A binder at this site faces a mixed chemical problem: exposed phenylalanines and valines lie beside charged arginines and carboxylates, so it must cover greasy surface without stranding a charge. The target is the Mei2-like C-terminal RNA recognition motif domain-containing protein of Perkinsus olseni, and the binder is an antibody Fv. All structures and shifts in binding described here are computed, and none has been checked by experiment.

Target sequence: MSPIALQTPVAAEIGPTPRGGVTTWMMRNVPSRYTQGELMQEISLAGFEGRFDFFYLPLDRVSMANAGNCFINFTTAEDASEFFDFFAGRVLGRFGSRKVVEVVPAAIQGLPI

Starting antibody: VH: EVKLHQSGAELVNPGASVKISCKAPGYDLIYHVIEWVKQRPGHGLEWIGEIDQLLDETNYNEKFKDKATFTADTSSNTAYMQLSSLTSDDSAVYYCAKSLFFYWGQGTTVTVSS VL: DIELTQSPSSMYASLGERVTITCKASQDIDNKLNWFQQKPGKSPKTLIYHAEFLNDGVPSRFSGSGSGQDYSLIISSLEFEDMGIYYCLQSYEKTWTFGGGTKLELK

A model of the two together, with the target as the first chain:
Amino acid sequence: MSPIALQTPVAAEIGPTPRGGVTTWMMRNVPSRYTQGELMQEISLAGFEGRFDFFYLPLDRVSMANAGNCFINFTTAEDASEFFDFFAGRVLGRFGSRKVVEVVPAAIQGLPI
Amino acid sequence: EVKLHQSGAELVNPGASVKISCKAPGYDLIYHVIEWVKQRPGHGLEWIGEIDQLLDETNYNEKFKDKATFTADTSSNTAYMQLSSLTSDDSAVYYCAKSLFFYWGQGTTVTVSS
Amino acid sequence: DIELTQSPSSMYASLGERVTITCKASQDIDNKLNWFQQKPGKSPKTLIYHAEFLNDGVPSRFSGSGSGQDYSLIISSLEFEDMGIYYCLQSYEKTWTFGGGTKLELK
């Protein structure tokens, strides 16, 4: 484990840390037909390209459907907060889904613990 | 910190229409779903519907489908709700909100006189 | 539509008292429930999201719990500033629906 190698010290800033400093979200209720590539593309097209450094949508290899939750880590708390503000309560654009995604803090924050 | 700013109070005659505006300085509203909510004394909060310009979609609560119309103007970064054929039952405070109601406007009071 | 039934509709409580407000959904909503506080003359403010997570700036005396159809908002020690009306909202499926509200007044 190399936590220092995975994290760059952030210069001390005056402003408050948005959303309690959360950088890793779990997006819940992902429609089962999304692949990781499709979901990443939709998130990137929403303006988040290059702003996250970890993305994982677990796939049930037997059913070939995703497990309904994806994990995404942002490089800054500000980008993570904007992601929350954009996606909380949104219906994703593919497959005619009526599912409303939810964004909650992941149990493990940051890249590899 | 983003605040949603709504247009001011309205006193209107029955049968008229009113158009309420909602702005979020510092945010491009075209990329955010805007929710609209009605609050009457004794009736709590009622979701009217929402507009999502990014997906080019509007969703209305069936109760308000013939009452409310949502639009937005990208050049002024403003979302609008129009209420038509006003009656005394339409007298209420109306809110805009975004991000699953994490951000609210200050409310717009509409009073329908007789 | 998913109905949310809040209880009680109103209550009186003393400073320092533990207050519990409940919200019952007409179906399982998988913790997709938010709690709001509305003070007189103000717009609603988010307290709790996804049944249990505290929003930024909300005092730690507030907490949320529950699962399935049954959810609770708890104020561990009531303060004067906690007067107002409390609402639950389900975010499981559109149409979005709110509970009927709980008016909390000081005794």

Numbering is sequential along each chain. H: and L: mark the antibody's heavy and light chains, and residues without a prefix belong to the target. Each mutant is built on the running best and compared with it.

H:Asp52, in CDR-H2, forms a salt bridge with Arg90. What does H:D52L do to affinity? It is predicted to lower it, so the starting design stays. The mutant has no reliable pose, but in this setting leucine probably deprives Arg90 of a charged partner without offering anything in exchange.

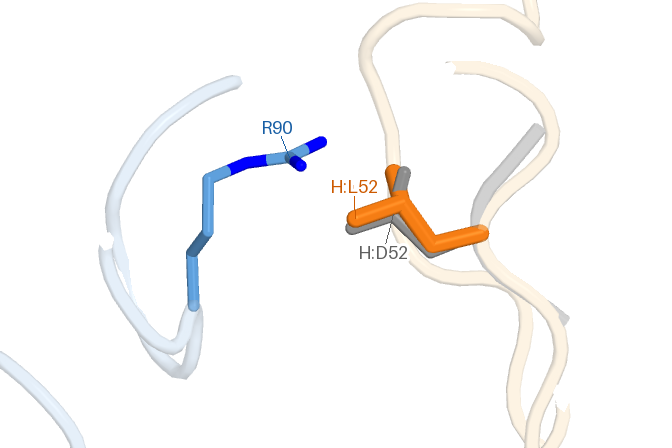
H:D52L near Arg90, overlaid on the earlier pose, with the old side chain gray, the new one orange and target residues blue. These views use one predicted model apiece and draw its polar contacts as dashes; a bond that most other predictions lack is treated as absent in the text.

H:His32, in CDR-H1, rests against Asp85, while H:Glu57 in CDR-H2 has no lasting target contact. How does binding fare with H:H32Y and H:E57D together? Predicted binding improves, and both changes enter the running best. H:Tyr32 touches Asp85 and Phe86, and H:Asp57 remains out of contact; H:Tyr31 lets go of Phe86, and H:Leu100 of Ala88. The larger ring may cover the target's helix better, though the two changes cannot be judged separately.

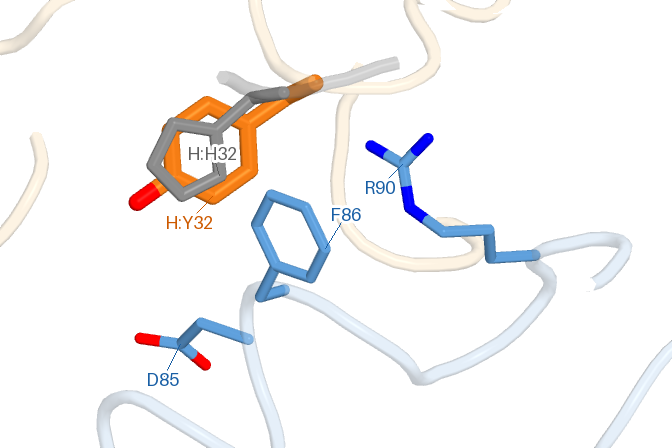
H:H32Y beside Asp85, Phe86 and Arg90.

H:Tyr32 now lies against Asp85 and Phe86. In which direction does H:Y32F push binding? Downward, in the prediction. H:Phe32 keeps only Asp85, although H:Tyr31 regains Phe86 and L:Lys32 touches Glu102. Since only a hydroxyl is removed, that group may help seat the ring at this partly polar patch.

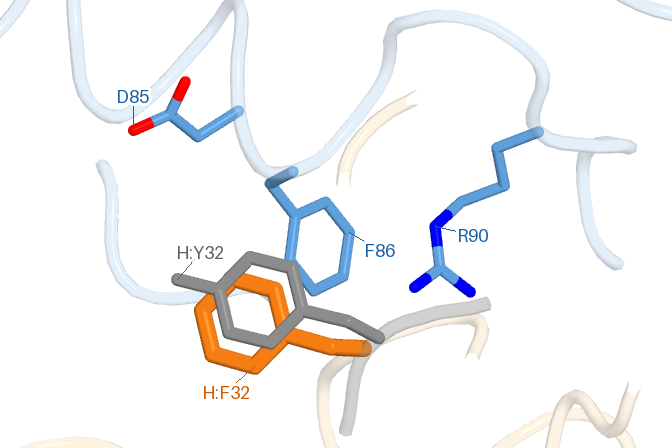
H:Y32F with Asp85, Phe86 and Arg90.

H:Phe102, in CDR-H3, sits against Phe84. Does H:F102L make the binder stickier? No, it is predicted to be far less sticky. H:Leu102 still meets Phe84, and L:Lys32 gains contact with Glu102, so the contacts alone do not explain the drop. Leucine's shape may fit poorly in this arrangement.

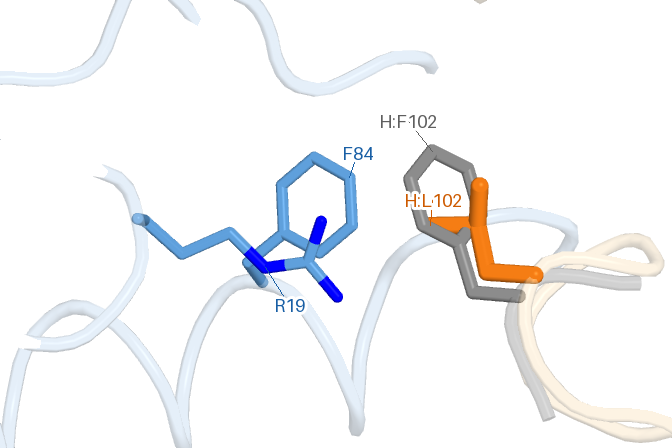
H:F102L near Arg19 and Phe84.

H:Ser99, in CDR-H3, touches Asp85 and hydrogen-bonds to its backbone. Does binding rise after H:S99F? No, computed binding falls sharply, and no dependable pose emerges. Phenylalanine cannot make the serine's hydrogen bond and is probably too bulky so close to the target's main chain.

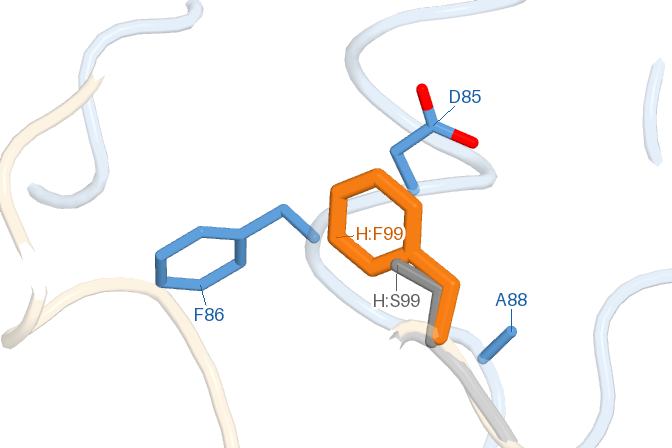
H:S99F overlaid on the earlier pose, beside Asp85, Phe86 and Ala88.

The neighbouring H:Leu100 leans on Gly89. Should H:L100G be considered a gain-of-binding mutant? No, it is predicted to lose a great deal of binding. H:Gly100 makes a backbone-to-backbone hydrogen bond with Ala88, and L:Lys32 touches Glu102. These apparently cannot replace the leucine's nonpolar bulk, and glycine may also loosen the loop.

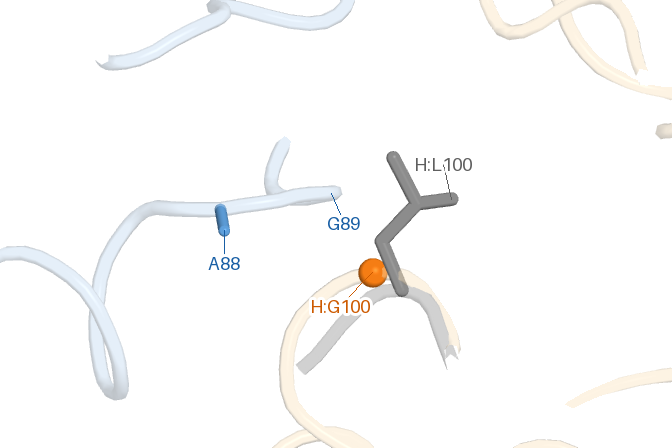
H:L100G next to Ala88 and Gly89.

H:Ser99 bonds to the Asp85 backbone, and L:Asn55 in CDR-L2 hydrogen-bonds to Arg19. What do H:S99H and L:N55Y together do to affinity? They lower predicted affinity greatly and leave the pose uncertain. Each puts a ring in place of a small polar group. Either could be responsible, though crowding at H:99 would agree with the phenylalanine result.

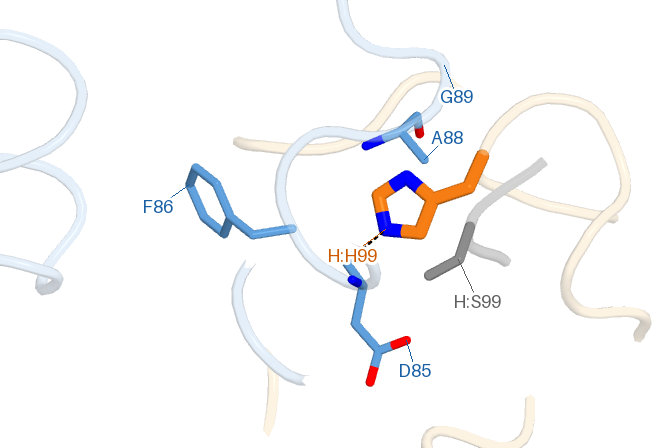
H:S99H among Asp85, Phe86, Ala88 and Gly89.

H:Tyr32 covers Asp85 and Phe86, while L:Asp30 in CDR-L1 forms a salt bridge with Arg28. What is the outcome of H:Y32E with L:D30E? Modelled binding is badly impaired, with no trustworthy pose. Glutamate at H:32 would remove the ring and bring a negative charge toward Asp85. The longer acid at L:30 might also misalign its salt bridge, so the cause stays open.

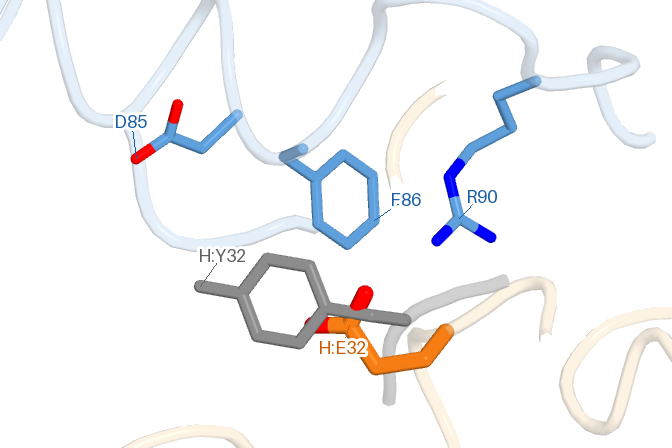
H:Y32E near Asp85, Phe86 and Arg90.

H:Val33, in CDR-H1, only grazes Arg90, and L:Asp30 pairs with Arg28. Which way do H:V33Y and L:D30W push binding? Steeply downward, by prediction, and the antibody cannot be placed with confidence. Tryptophan gives up the charge pair, and tyrosine adds bulk and a hydroxyl that may be hard to accommodate. This mutant cannot tell those effects apart.

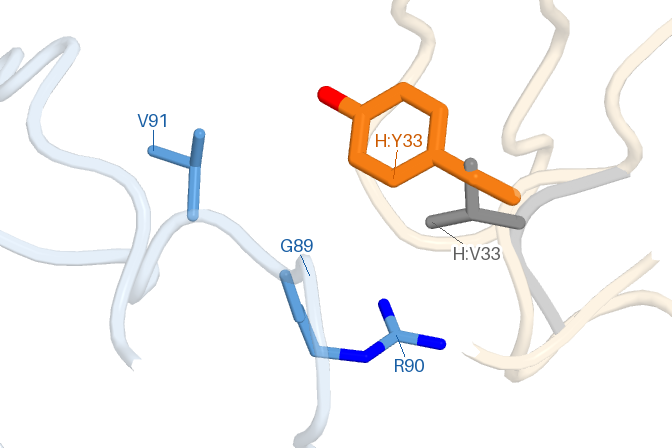
H:V33Y overlaid on the earlier pose, near Gly89, Arg90 and Val91.

H:Tyr103, in CDR-H3, hydrogen-bonds to both Arg19 and Asp85 and also rests on the latter. Does H:Y103G make the binder stickier? No, it is expected to be much less sticky, and its pose is unresolved. Glycine removes the ring and the hydroxyl at once, probably breaking a link between two parts of the target.

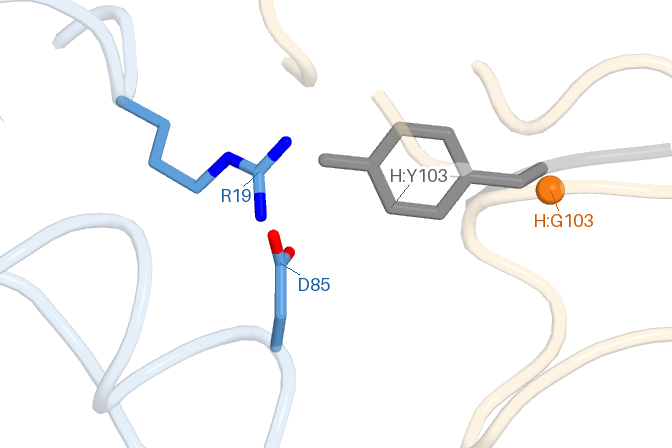
H:Y103G with Arg19 and Asp85.

H:Tyr32 still contacts Asp85 and Phe86. Does binding rise after H:Y32Q? No, predicted binding falls steeply, with no settled pose. Glutamine is polar but has no ring, whereas phenylalanine has the ring without the hydroxyl. Both do worse, which suggests that this position uses both features of tyrosine.

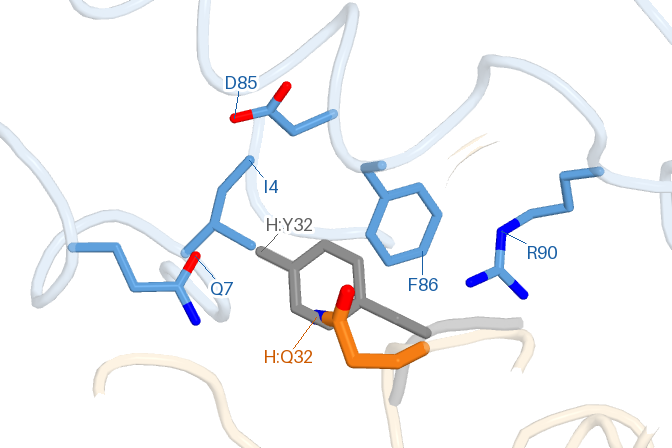
H:Y32Q with Ile4, Gln7, Asp85, Phe86 and Arg90.

H:Leu100 lies on Gly89, and L:Asp30 bridges to Arg28. Is H:L100Y with L:D30N a gain-of-binding combination? No, it shows a large predicted loss and yields no credible pose. Tyrosine may be too big against the target loop, while asparagine keeps the aspartate's shape but drops its charge. Either or both may matter.

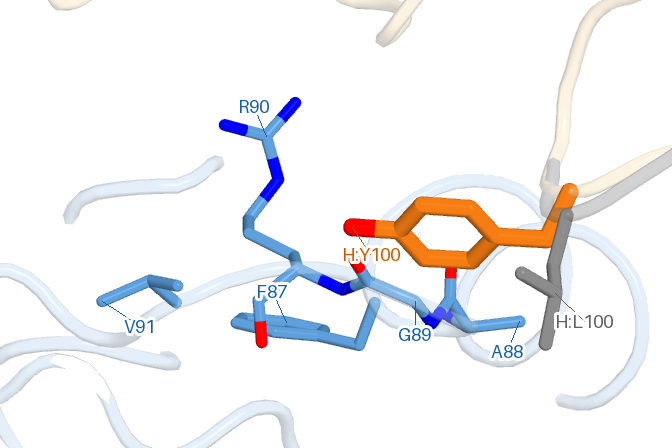
H:L100Y overlaid on the earlier pose, beside Phe87, Ala88, Gly89, Arg90 and Val91.

L:Asp30 retains its salt bridge with Arg28. What does L:D30G alone do to affinity? It lowers the predicted affinity. L:Gly30 makes no persistent target contact, so the charge pair probably contributes in this pose. The loss is milder than in the double mutants involving L:30, hinting that they suffer from more than a missing salt bridge.

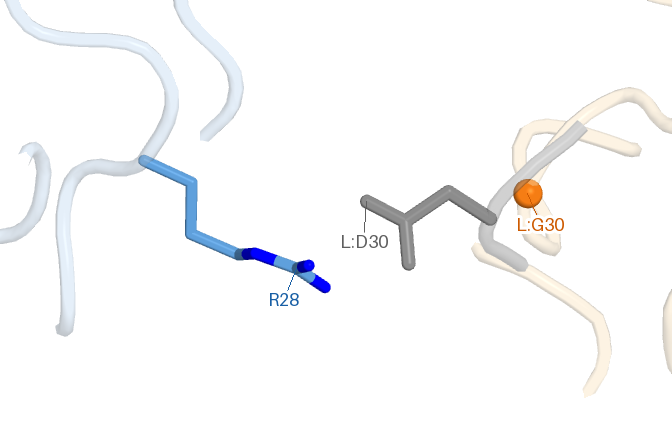
L:D30G opposite Arg28.

H:Val33 just brushes Arg90, and H:Phe102 sits against Phe84. How does binding fare with H:V33F and H:F102I? Predicted binding improves, and both changes join the running best. The pose shifts: H:Phe33 lies against Val91 and Val100, while H:Ile102 keeps Phe84. H:Val2 reaches Asp85, and H:Tyr32 leaves Asp85 and Phe86. H:Tyr31 now rests on Arg90, and its backbone hydrogen bond moves from Arg90 to Val91.

A nonpolar ring plausibly suits the two valines, but neither change is tested alone. The earlier losses involving H:V33Y and H:F102L evidently do not rule out every ring at H:33 or every aliphatic residue at H:102.

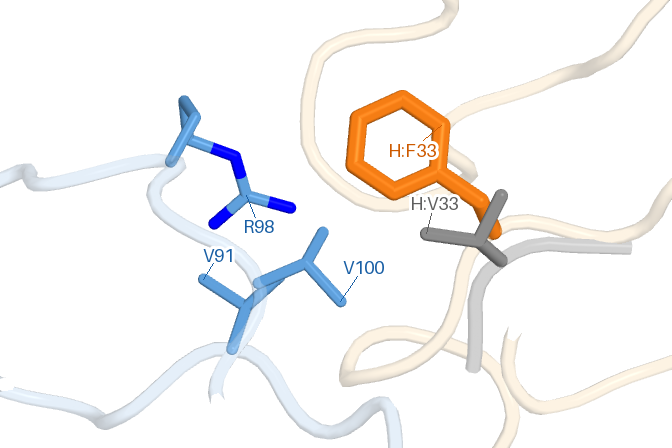
H:V33F near Val91, Arg98 and Val100, with the old binder overlaid on the new pose.

H:Tyr31, in CDR-H1, rests on Arg90 and shares a backbone hydrogen bond with Val91. In which direction does H:Y31N push binding? Downward, according to the prediction. H:Asn31 keeps both contacts, but the pose moves, with H:Tyr32 gaining Phe86 and H:Leu54 losing Arg98. A broad ring may cover the arginine better than a small amide does, though the movement clouds the explanation.

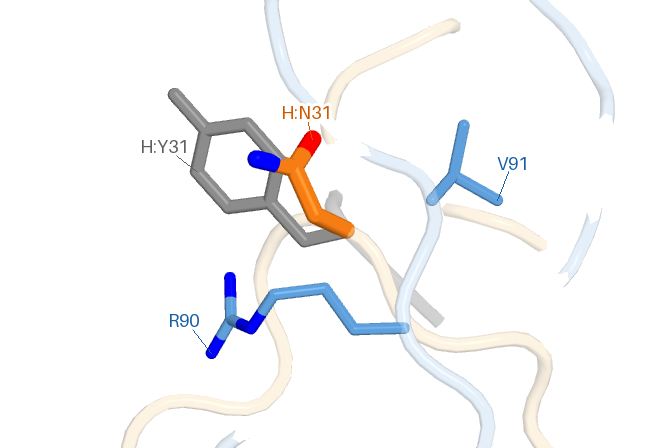
H:Y31N beside Arg90 and Val91.

In the running best, H:Asp52 now forms its salt bridge with Arg98. Does H:D52L make this binder stickier? Yes, it is predicted to be stickier, and the change is kept. H:Leu52 settles against Val91, and H:Asp57 takes over the salt bridge, lying alongside Arg98. H:Leu55 gains Gly96, while H:Leu54 loses Arg98. The same change hurt the starting design. The likely difference is that leucine now has a nonpolar partner, and another acid can satisfy the arginine.

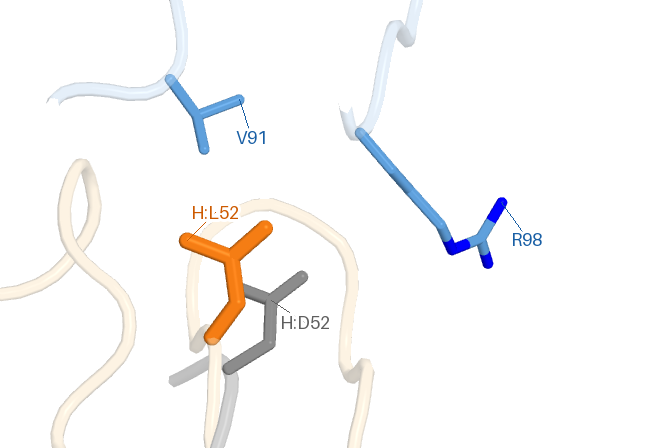
H:D52L with Val91 and Arg98.

This last mutant is the best overall, carrying H:H32Y, H:V33F, H:D52L, H:E57D and H:F102I. It is predicted to bind far better than the starting design, and its interface is modelled with confidence.

Final antibody: VH: EVKLHQSGAELVNPGASVKISCKAPGYDLIYYFIEWVKQRPGHGLEWIGEILQLLDDTNYNEKFKDKATFTADTSSNTAYMQLSSLTSDDSAVYYCAKSLFIYWGQGTTVTVSS VL: DIELTQSPSSMYASLGERVTITCKASQDIDNKLNWFQQKPGKSPKTLIYHAEFLNDGVPSRFSGSGSGQDYSLIISSLEFEDMGIYYCLQSYEKTWTFGGGTKLELK

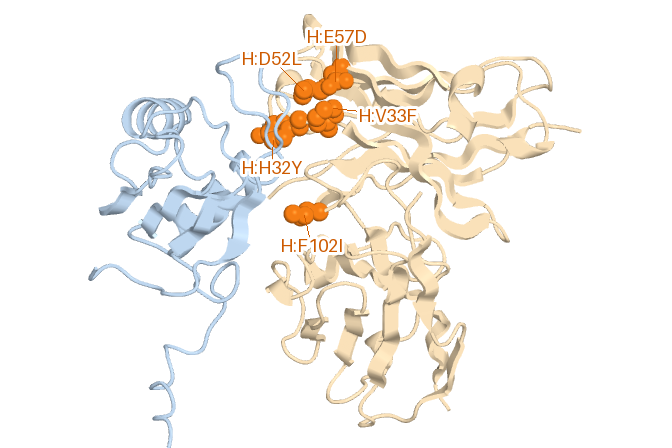
The whole final complex, with the target pale blue, the binder pale orange and side chains that differ from the start as orange spheres.

The predictions favor nonpolar side chains over the target's valines: H:Phe33, H:Leu52 and H:Leu54 around Val91, and H:Phe33 and H:Leu100 on Val100. H:Ile102 and L:Tyr49 cover Phe84, while L:Tyr49, L:His50 and L:Phe53 meet Val104. Tyrosine is favored at H:31 and H:32, both finally lying against Arg90, with H:Tyr32 hydrogen-bonding to it and to the Phe86 backbone. H:99 seems to need a small polar residue, its serine now bonding to the Ala88 backbone.

The target's charges are met by H:Tyr103 at Arg19 and Asp85, L:Asn55 and L:Asp56 at Arg19, H:Asp57 at Arg98, and L:Lys32 at Glu102. The predictions discourage rings at H:99, glycine at H:100 or H:103, leucine at H:102 in the earlier pose, and removing an arginine's acidic partner with nothing to take its place. Once the pose shifts, they favor looking again at what each position faces before ruling a side chain out.